Our target today is an ABM domain-containing protein from Gammaproteobacteria, and our binder is a nanobody, a single antibody domain that reaches its target mainly through three loops, CDR1, CDR2 and CDR3. Everything I describe, shapes and outcomes alike, is computed: the effect of each mutation is inferred from how a model judges the predicted interface, and nothing is measured at the bench.

Here is the target chain: MIGIMVQLYPKKGHEDLVQAEMKKFASTCVENESGTLMYTIVKDDTGMLGTMELYSDEKALQVHAKTDYHDELGALLKPYVEKASINRFHVLHHPTA

And here is the starting nanobody: QVQLVESGGGLVQAGGSLRLSCAASGFTGRIRITAWYRQAPGKEREWVAAIAVSTGYTRYADSVKGRFTISRDNAKNTVYLQMNSLKPEDTAVYYCNVGADRDVIGYEDYWGQGTQVTVSA

This is the structural model for those sequences.
């Protein structure tokens, strides 16, 4: 199981647009990708936009990364996002209740 | 090594047309997005157009919609910008930008050296 955390840096004045597009994308991922266990859009206490993601394995992450809508989101956000910081984790324990 | 080579710039009168090309070579990762940017003297670099390689999905800046067309020849790893109805405000150095995978989730942008487009009144 693989965890991903992304911090997004929208360009000034485009924060709401980027948030809206990321929410739509997150729903698309979970609906269409059985190996994408979580794709949650988050903010920290400063209002910085980000994601918390879980994938069942490396193959599931590769499927997610190569989807057509993943590439289209990249092209759509090109003018509105300055950069993204990506951190990867091996999940040691993920209990389900 | 990664190389991006732009061509097709030049001097043209307002109302004219130019076609820019950007040939990509030396990539080890999957090319995902190609784009054009431009920078006028004394201004910040601005996005012009983008195309998602896998689907052909395109996006344009409002200032160029209906006049510019981005396209790609996948066999040649070449992106084009057809610029029609050119205006003096389109005068800038045009940069090719390629976004490619570094690893499964890693992503890097690569930039060409630029090609000058000058539109005279």
């Amino acid at each position: 199981m693989i965890g991903i955390m992304v911090q997004l840096y929208p360009k000034k004045g485009h924060e709401d647009l980027v948030q809206a597009e990321m929410k739509k994308f997150a729903s698309t991922c979970v609906e269409n990708e059985s190996g994408t266990l979580m794709y949650t859009i988050v903010k920290d206490d400063t209002g910085m936009l980000g994601t918390m993601e879980l994938y069942s394995d490396e193959k599931a992450l590769q499927v997610h990364a190569k989807t057509d809508y993943h590439d289209e989101l990249g092209a759509l956000l090109k003018p509105y996002v300055e950069k993204a910081s990506i951190n990867r984790f091996h999940v040691l324990h993920h209990p389900t209740a | 090594q990664v190389q991006l080579v732009e061509s097709g710039g030049g001097l043209v009168q307002a109302g004219g047309s130019l076609r820019l090309s950007c040939a990509a070579s030396g990539f080890t990762g999957r090319i995902r997005i190609t784009a054009w940017y431009r920078q006028a003297p004394g201004k910040e670099r601005e996005w012009v157009a983008a195309i998602a390689v896998s689907t052909g999905y395109t996006r344009y800046a409002d200032s160029v919609k209906g006049r510019f067309t981005i396209s790609r020849d996948n066999a040649k790893n070449t992106v084009y910008l057809q610029m029609n109805s050119l205006k003096p405000e389109d005068t800038a150095v045009y940069y090719c930008n390629v976004g490619a995978d570094r690893d499964v989730i890693g992503y890097e942008d690569y930039w060409g050296q630029g090609t000058q487009v000058t539109v005279s009144a």

Residues are counted straight along each chain, so the nanobody numbers are not a standard antibody scheme.

Let's see how the starting design sits. The target offers a helical face with an acidic stretch, Asp68, Asp71 and Glu72, followed by small Gly74 and Ala75, then Leu76 and Lys78. The binder's CDR1 brings Arg30 and Arg32 to Asp71, and lays Ile33 on Gly74 and Ala75. In CDR2, Thr55 hydrogen-bonds to Glu72 and Tyr57 rests on Glu72, Ala75 and Leu76. In CDR3, Val104 and Ile105 cover a greasy patch around Leu61 and Ile86, while Asn97, Tyr107 and Asp109 gather around Lys78. This is our first parent sequence.

The first step is G106H, in CDR3 beside Ile105. Gly106 has no side chain and makes no steady contact with the target. Judged against the parent sequence, the G106H variant's predicted hold on the target is firmer, so His106 stays. The new ring only just reaches the target's Ile86. A likely reason is that a side chain now sits at the edge of the greasy patch where there was none.

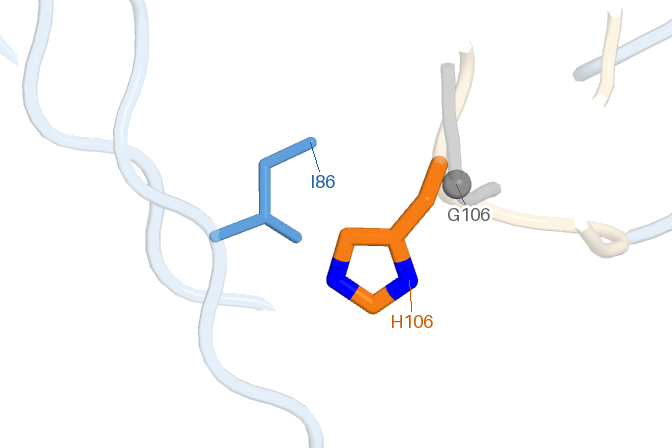
G106H in close-up, with the old side chain in gray, the new one in orange and the target's Ile86 in blue. In every panel, a dashed line is a polar contact in that particular model; the text follows the consensus of the predictions, so the two can differ.

On that sequence comes T34M, in CDR1. Thr34 touches nothing on the target. Introduced into the binder, T34M gives a predicted affinity that is improved, and Met34 is carried forward. Yet Met34 doesn't touch the target either, so direct contacts can't explain the gain. Perhaps a greasy side chain suits the surroundings of this residue within the nanobody better than a polar one.

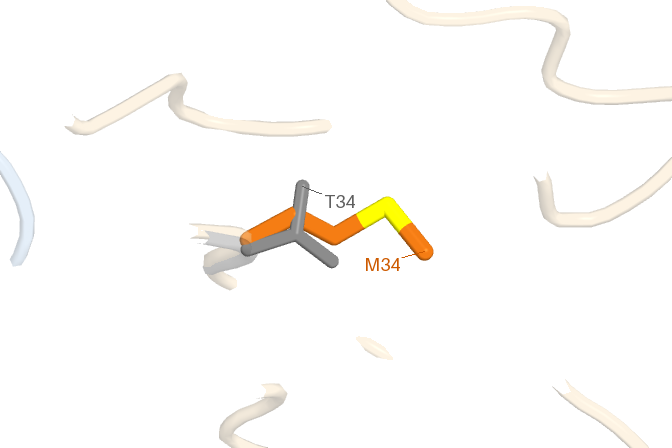
T34M in close-up, with no target residue near enough to be drawn.

Next, three mutations arrive together: A35E/S54R/T55R. In the binder, Ala35 lightly brushes the target's Lys78, Ser54 hydrogen-bonds to Asp71, and Thr55 rests on Asp68 and Glu72, with a hydrogen bond to Glu72. Binding to the target under this trio is predicted to be severely impaired, and the parent sequence stands. On paper the new contacts look rich: Glu35 pairs with Lys78, Arg54 with Asp68, and Arg55 with both Asp68 and Glu72. So matching charges are not enough here, and the contacts don't tell us which mutation does the harm.

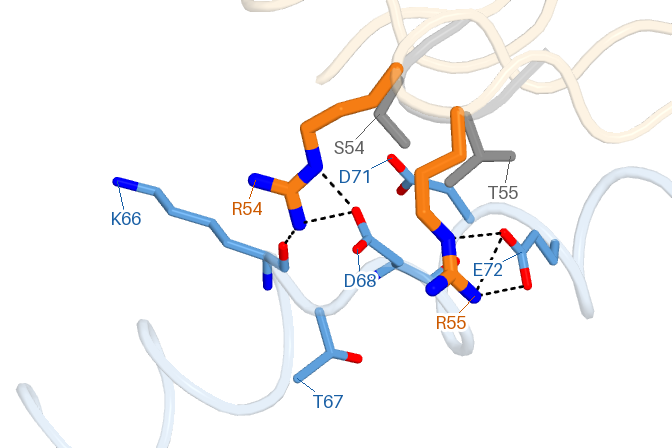
S54R and T55R in close-up, with the target's Lys66, Thr67, Asp68, Asp71 and Glu72.

Another trio follows: A52V/V53P/G99V. Ala52, in CDR2, lies against the target's Asp71 and Glu72, while Val53 and Gly99 make no steady contact. Regarding the target, this variant is predicted to be a better binder than the parent sequence, and all three mutations are kept. Val52 holds the same two neighbors as Ala52, Pro53 stays clear of the target, and Val99 grazes Lys78. Ser54 gives up its hydrogen bond to Asp71 along the way. The extra bulk of Val52 against the helix may help, but the three were never separated.

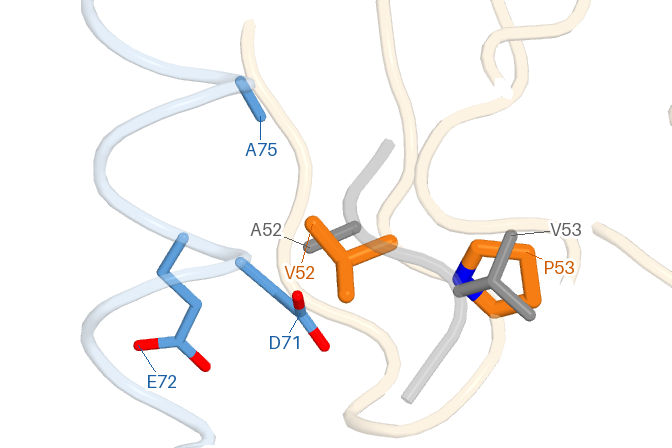
A52V and V53P in close-up, with the target's Asp71, Glu72 and Ala75.

Now I105A, in CDR3. In the current parent sequence, Ile105 nestles among the target's Ile4, Leu61, Ile86 and Arg88. With I105A under evaluation, the resulting binder is predicted to be a looser binder of the target than the parent, so Ile105 returns. Ala105 keeps only Leu61. The simplest inference is size: a small side chain leaves much of the greasy patch uncovered.

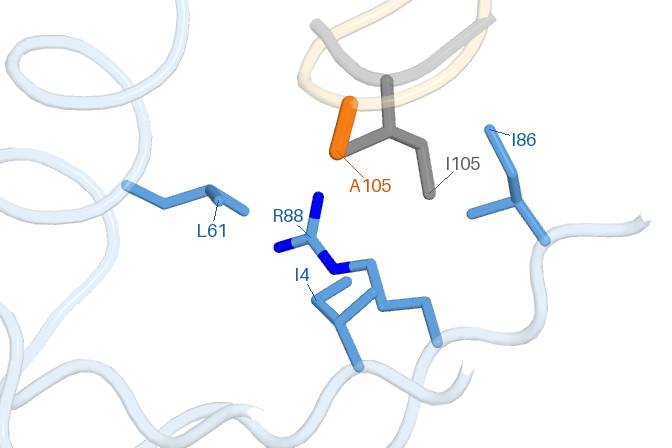
I105A in close-up, with the target's Ile4, Leu61, Ile86 and Arg88.

Still in CDR3, we come to N97L. Asn97 hydrogen-bonds to the target's Lys78. N97L is predicted to be neutral for binding, and the parent sequence keeps its Asn. Leu97 loses the hydrogen bond but lies against Lys78 instead. Lysine has a long carbon chain below its charge, so one kind of contact may roughly pay for the other.

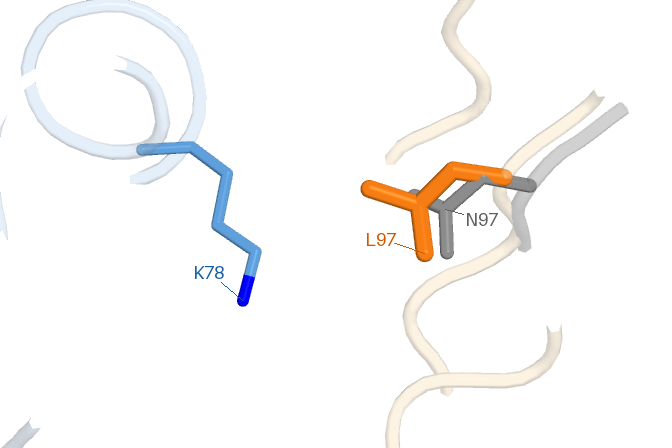
N97L in close-up, with the target's Lys78.

The next step is R30Y/V104I/I105L. Arg30 forms a salt bridge with the target's Asp71, Val104 covers Leu61 and Gln62, and Ile105 sits in its greasy patch. Judged against the parent sequence, this variant's predicted hold on the target is looser, and none of the three is kept. Tyr30 still hydrogen-bonds to Asp71, and Ile104 even adds Ala65, but Leu105 loses Ile86 and Arg88. That poorer cover may contribute, as may the lost charge at residue 30; the trio can't be divided.

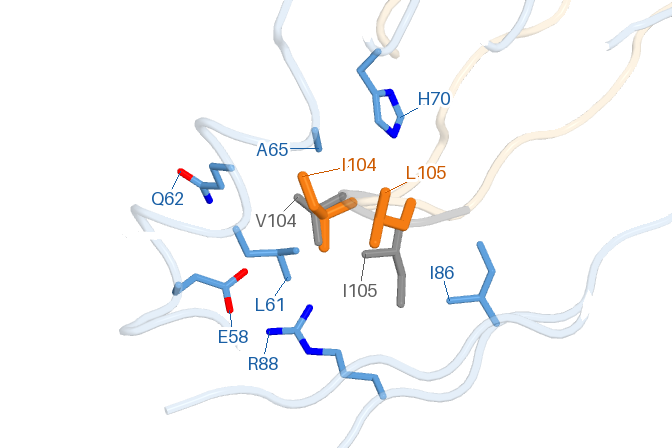
V104I and I105L in close-up, with the target's Glu58, Leu61, Gln62, Ala65, His70, Ile86 and Arg88.

Staying with the acidic stretch, we have R30L/R32Y/T55A. Arg30 pairs with the target's Asp71; Arg32 pairs with Asp71 too and hydrogen-bonds to His70; Thr55 hydrogen-bonds to Glu72. Introduced into the binder, these mutations give a predicted affinity that is badly compromised, so all three are dropped. Leu30 touches nothing steadily, Tyr32 keeps His70 but not the salt bridge, and Ala55 has no hydrogen bond to offer. Together they strip charge and polarity from the side facing the acids, a plausible reason for the trio as a whole.

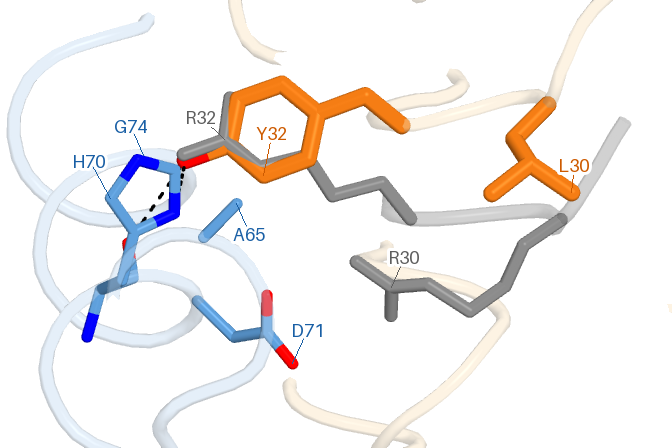
R30L and R32Y in close-up, with the target's Ala65, His70, Asp71 and Gly74.

Back to residue 34, this time with M34V. Met34, remember, has no steady contact with the target. Binding to the target under M34V is predicted to be preserved, and Met34 stays in the parent sequence. Val34 doesn't touch the target either. Both side chains are greasy, which may be why the swap matters so little.

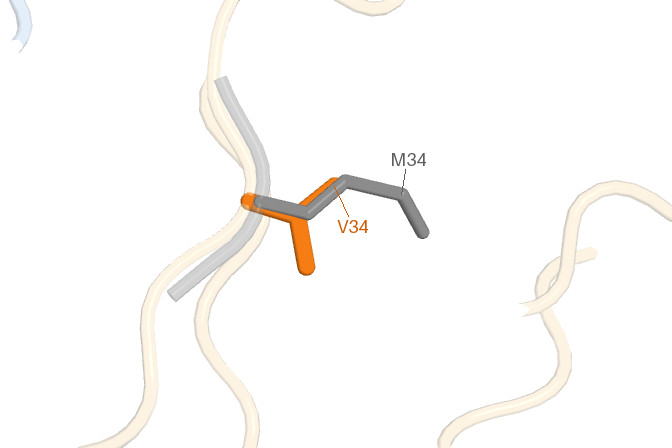
M34V in close-up, with no target residue near enough to be drawn.

Here is a charge reversal, D109K in CDR3. Asp109 forms a salt bridge with the target's Lys78, so the mutation sets a positive charge where a negative one met a lysine. Regarding the target, the D109K variant is predicted to be as good a binder as the parent sequence, which is left unchanged. Lys109 makes no steady contact, while the binder's Ile33 and Ala35 now lie against Lys78. Those may make up for the lost pair, which in any case doesn't look essential.

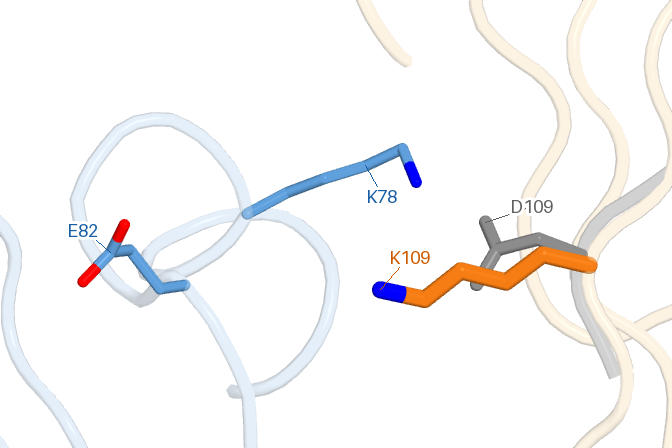
D109K in close-up, with the target's Lys78 and Glu82.

Then comes R32N/V99W/D109W. Arg32 holds the target's His70 and Asp71, Val99 grazes Lys78, and Asp109 pairs with Lys78. With this trio under evaluation, the resulting binder is predicted to be a much looser binder of the target than the parent, and it goes no further. Asn32 and Trp109 only graze Asp71 and Lys78, and Trp99 has no steady contact. Two large aromatic rings may simply fit poorly in this part of CDR3, though Asn32 can't be ruled out.

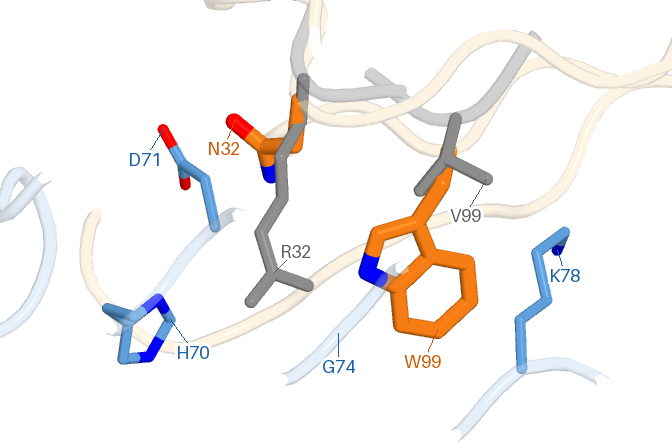
R32N and V99W in close-up, with the target's His70, Asp71, Gly74 and Lys78.

In CDR2, we turn to S54E/T55S/Y57N. Ser54 lightly touches the target's Asp71, Thr55 rests on Asp68 and Glu72 with its hydrogen bond to Glu72, and Tyr57 lies on Glu72 and Ala75. The combination is predicted to be unfavorable for binding, and the parent sequence stays put. Ser55 and Asn57 both hydrogen-bond to Glu72, but Glu54 places a negative charge close to Asp71. Repulsion there is a fair suspicion, not a proven cause.

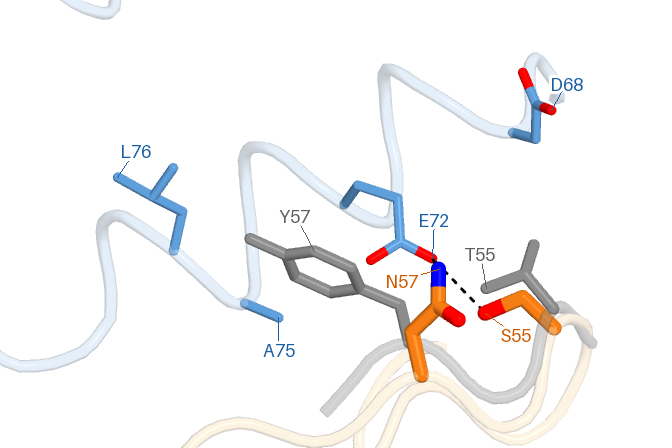
T55S and Y57N in close-up, with the target's Asp68, Glu72, Ala75 and Leu76.

One more trio is I33Y/V52P/Y107L. Ile33 covers the target's Gly74 and Ala75, Val52 lies on Asp71 and Glu72, and Tyr107 just reaches His70. Judged against the parent sequence, this variant's predicted hold on the target is much looser, so the original residues remain. Tyr33 and Pro52 actually touch more of the target than before, while Leu107 touches nothing steadily. The contacts don't explain so large a loss.

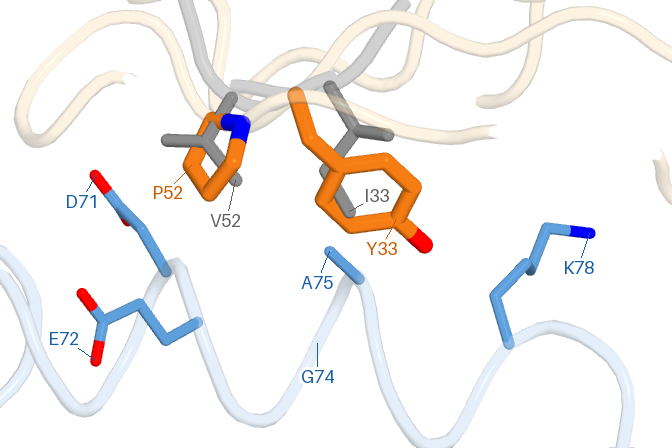
I33Y and V52P in close-up, with the target's Asp71, Glu72, Gly74, Ala75 and Lys78.

Now a single mutation, T55Y. Thr55 rests on the target's Asp68 and Glu72 and hydrogen-bonds to Glu72. Introduced into the binder, T55Y gives a predicted affinity that is compromised, and Thr55 stays. Tyr55 still lies against both acids, but the hydrogen bond is gone. Losing that polar contact is one likely reason.

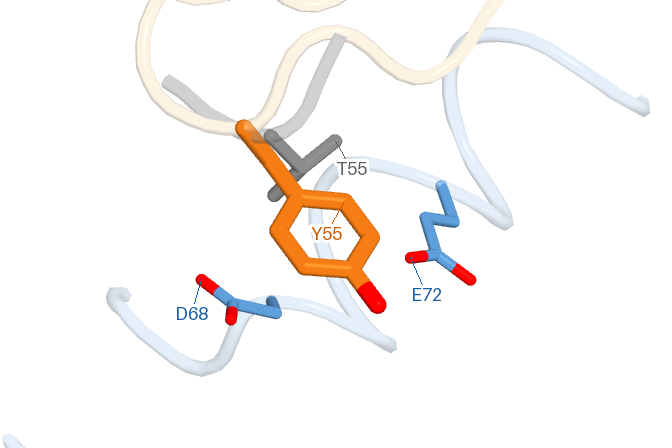
T55Y in close-up, with the target's Asp68 and Glu72.

Its neighbor is next, with S54Y. Ser54 makes only a light touch on the target's Asp71. Binding to the target under S54Y is predicted to be impaired, and Ser54 is retained. Tyr54 touches Asp71 no better, while around it the binder's Arg30, Arg32 and Ile33 all change partners. A bulky ring may be disturbing its neighbors without earning a contact of its own.

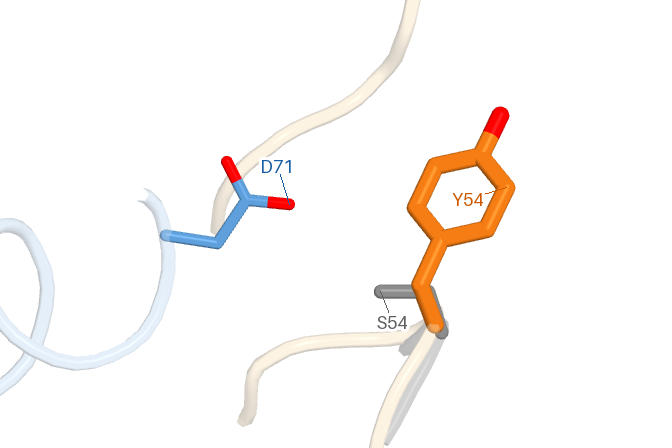
S54Y in close-up, with the target's Asp71.

Next, R32V takes Arg32 on its own. This arginine pairs with the target's Asp71 and hydrogen-bonds to His70. Regarding the target, the R32V variant is predicted to be as good a binder as the parent sequence, which keeps its Arg. Val32 still lies against Asp71 but loses every polar contact. So those contacts, however busy they look, seem to add little overall.

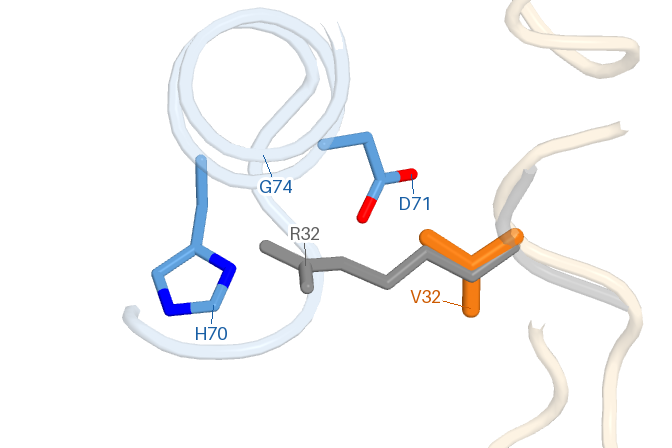
R32V in close-up, with the target's His70, Asp71 and Gly74.

At the far end of CDR2 we meet R59F. Arg59 lies along the target's Leu76. With R59F under evaluation, the resulting binder is predicted to be a looser binder of the target than the parent, and Arg59 stays. Phe59 covers both Ala75 and Leu76, yet Tyr57 loses Ala75 and Tyr37 loses Lys78. Phenylalanine's ring may be crowding its neighbors.

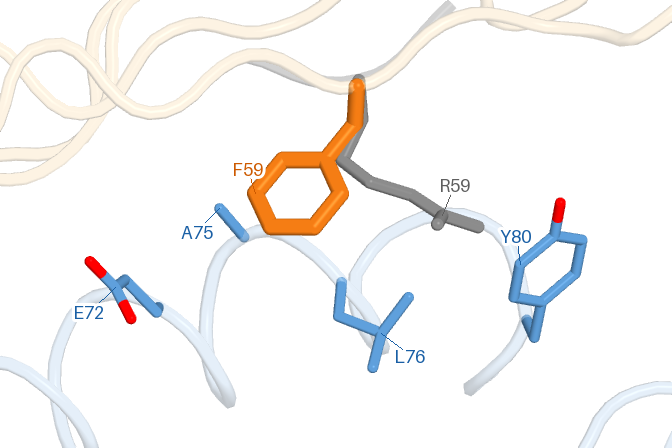
R59F in close-up, with the target's Glu72, Ala75, Leu76 and Tyr80.

The last step is R30K/Y57F/R59K. Arg30 pairs with the target's Asp71, Tyr57 lies on Glu72 and Ala75, and Arg59 lies on Leu76. The trio is predicted to be unfavorable for binding, and the parent sequence is unchanged. Lys30 keeps the salt bridge, Phe57 keeps both neighbors, and Lys59 adds Tyr80. Even gentle swaps carry a cost here, and the contacts don't clearly say why.

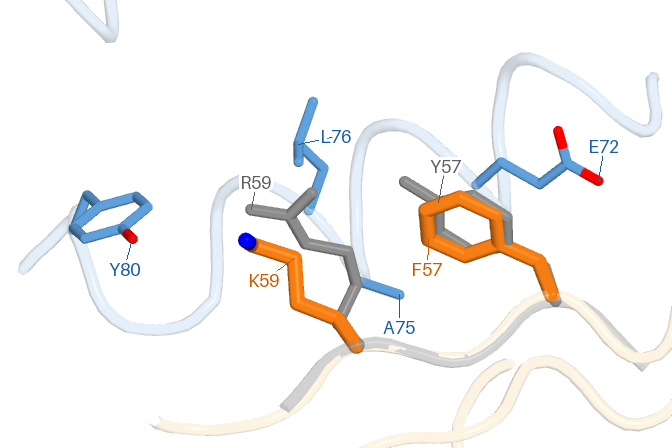
Y57F and R59K in close-up, with the target's Glu72, Ala75, Leu76 and Tyr80.

So the best design is the one carrying T34M/A52V/V53P/G99V/G106H, and it is predicted to bind far better than the starting nanobody: QVQLVESGGGLVQAGGSLRLSCAASGFTGRIRIMAWYRQAPGKEREWVAAIVPSTGYTRYADSVKGRFTISRDNAKNTVYLQMNSLKPEDTAVYYCNVVADRDVIHYEDYWGQGTQVTVSA

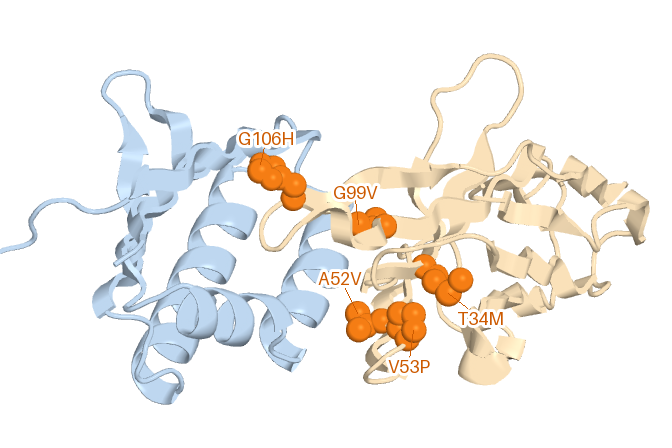
The whole complex, with the target in pale blue, the binder in pale orange, and the side chains that differ from the start as orange spheres.

What does this target want from a binder? The predictions favor a bulky, greasy side chain at residue 105, where Ile covers the patch formed by Ile4, Leu61, Ile86 and Arg88; Ala alone is too small, and Leu fared worse only in company. At residue 55, they favor a small side chain that can hydrogen-bond to Glu72: Tyr alone costs binding, and Arg, Ala and Ser lose only within combinations. At residue 54, keep Ser. Tyr alone hurts, and both Arg and Glu sit in losing groups.

Arg59 looks worth keeping, since Phe alone is worse. Arg30 and Tyr57 are reasonable to keep too, though their replacements were never tried alone. Residue 34 prefers a greasy side chain, Met or Val, without touching the target, and His106 helps at the edge of the patch. Val52, Pro53 and Val99 help as a set.

There is freedom as well: Val at 32, Leu at 97 and Lys at 109 each leave predicted binding about the same. What the predictions advise against is trusting a new salt bridge just because the charges match, or adding bulky rings to CDR2 where the fit is already close.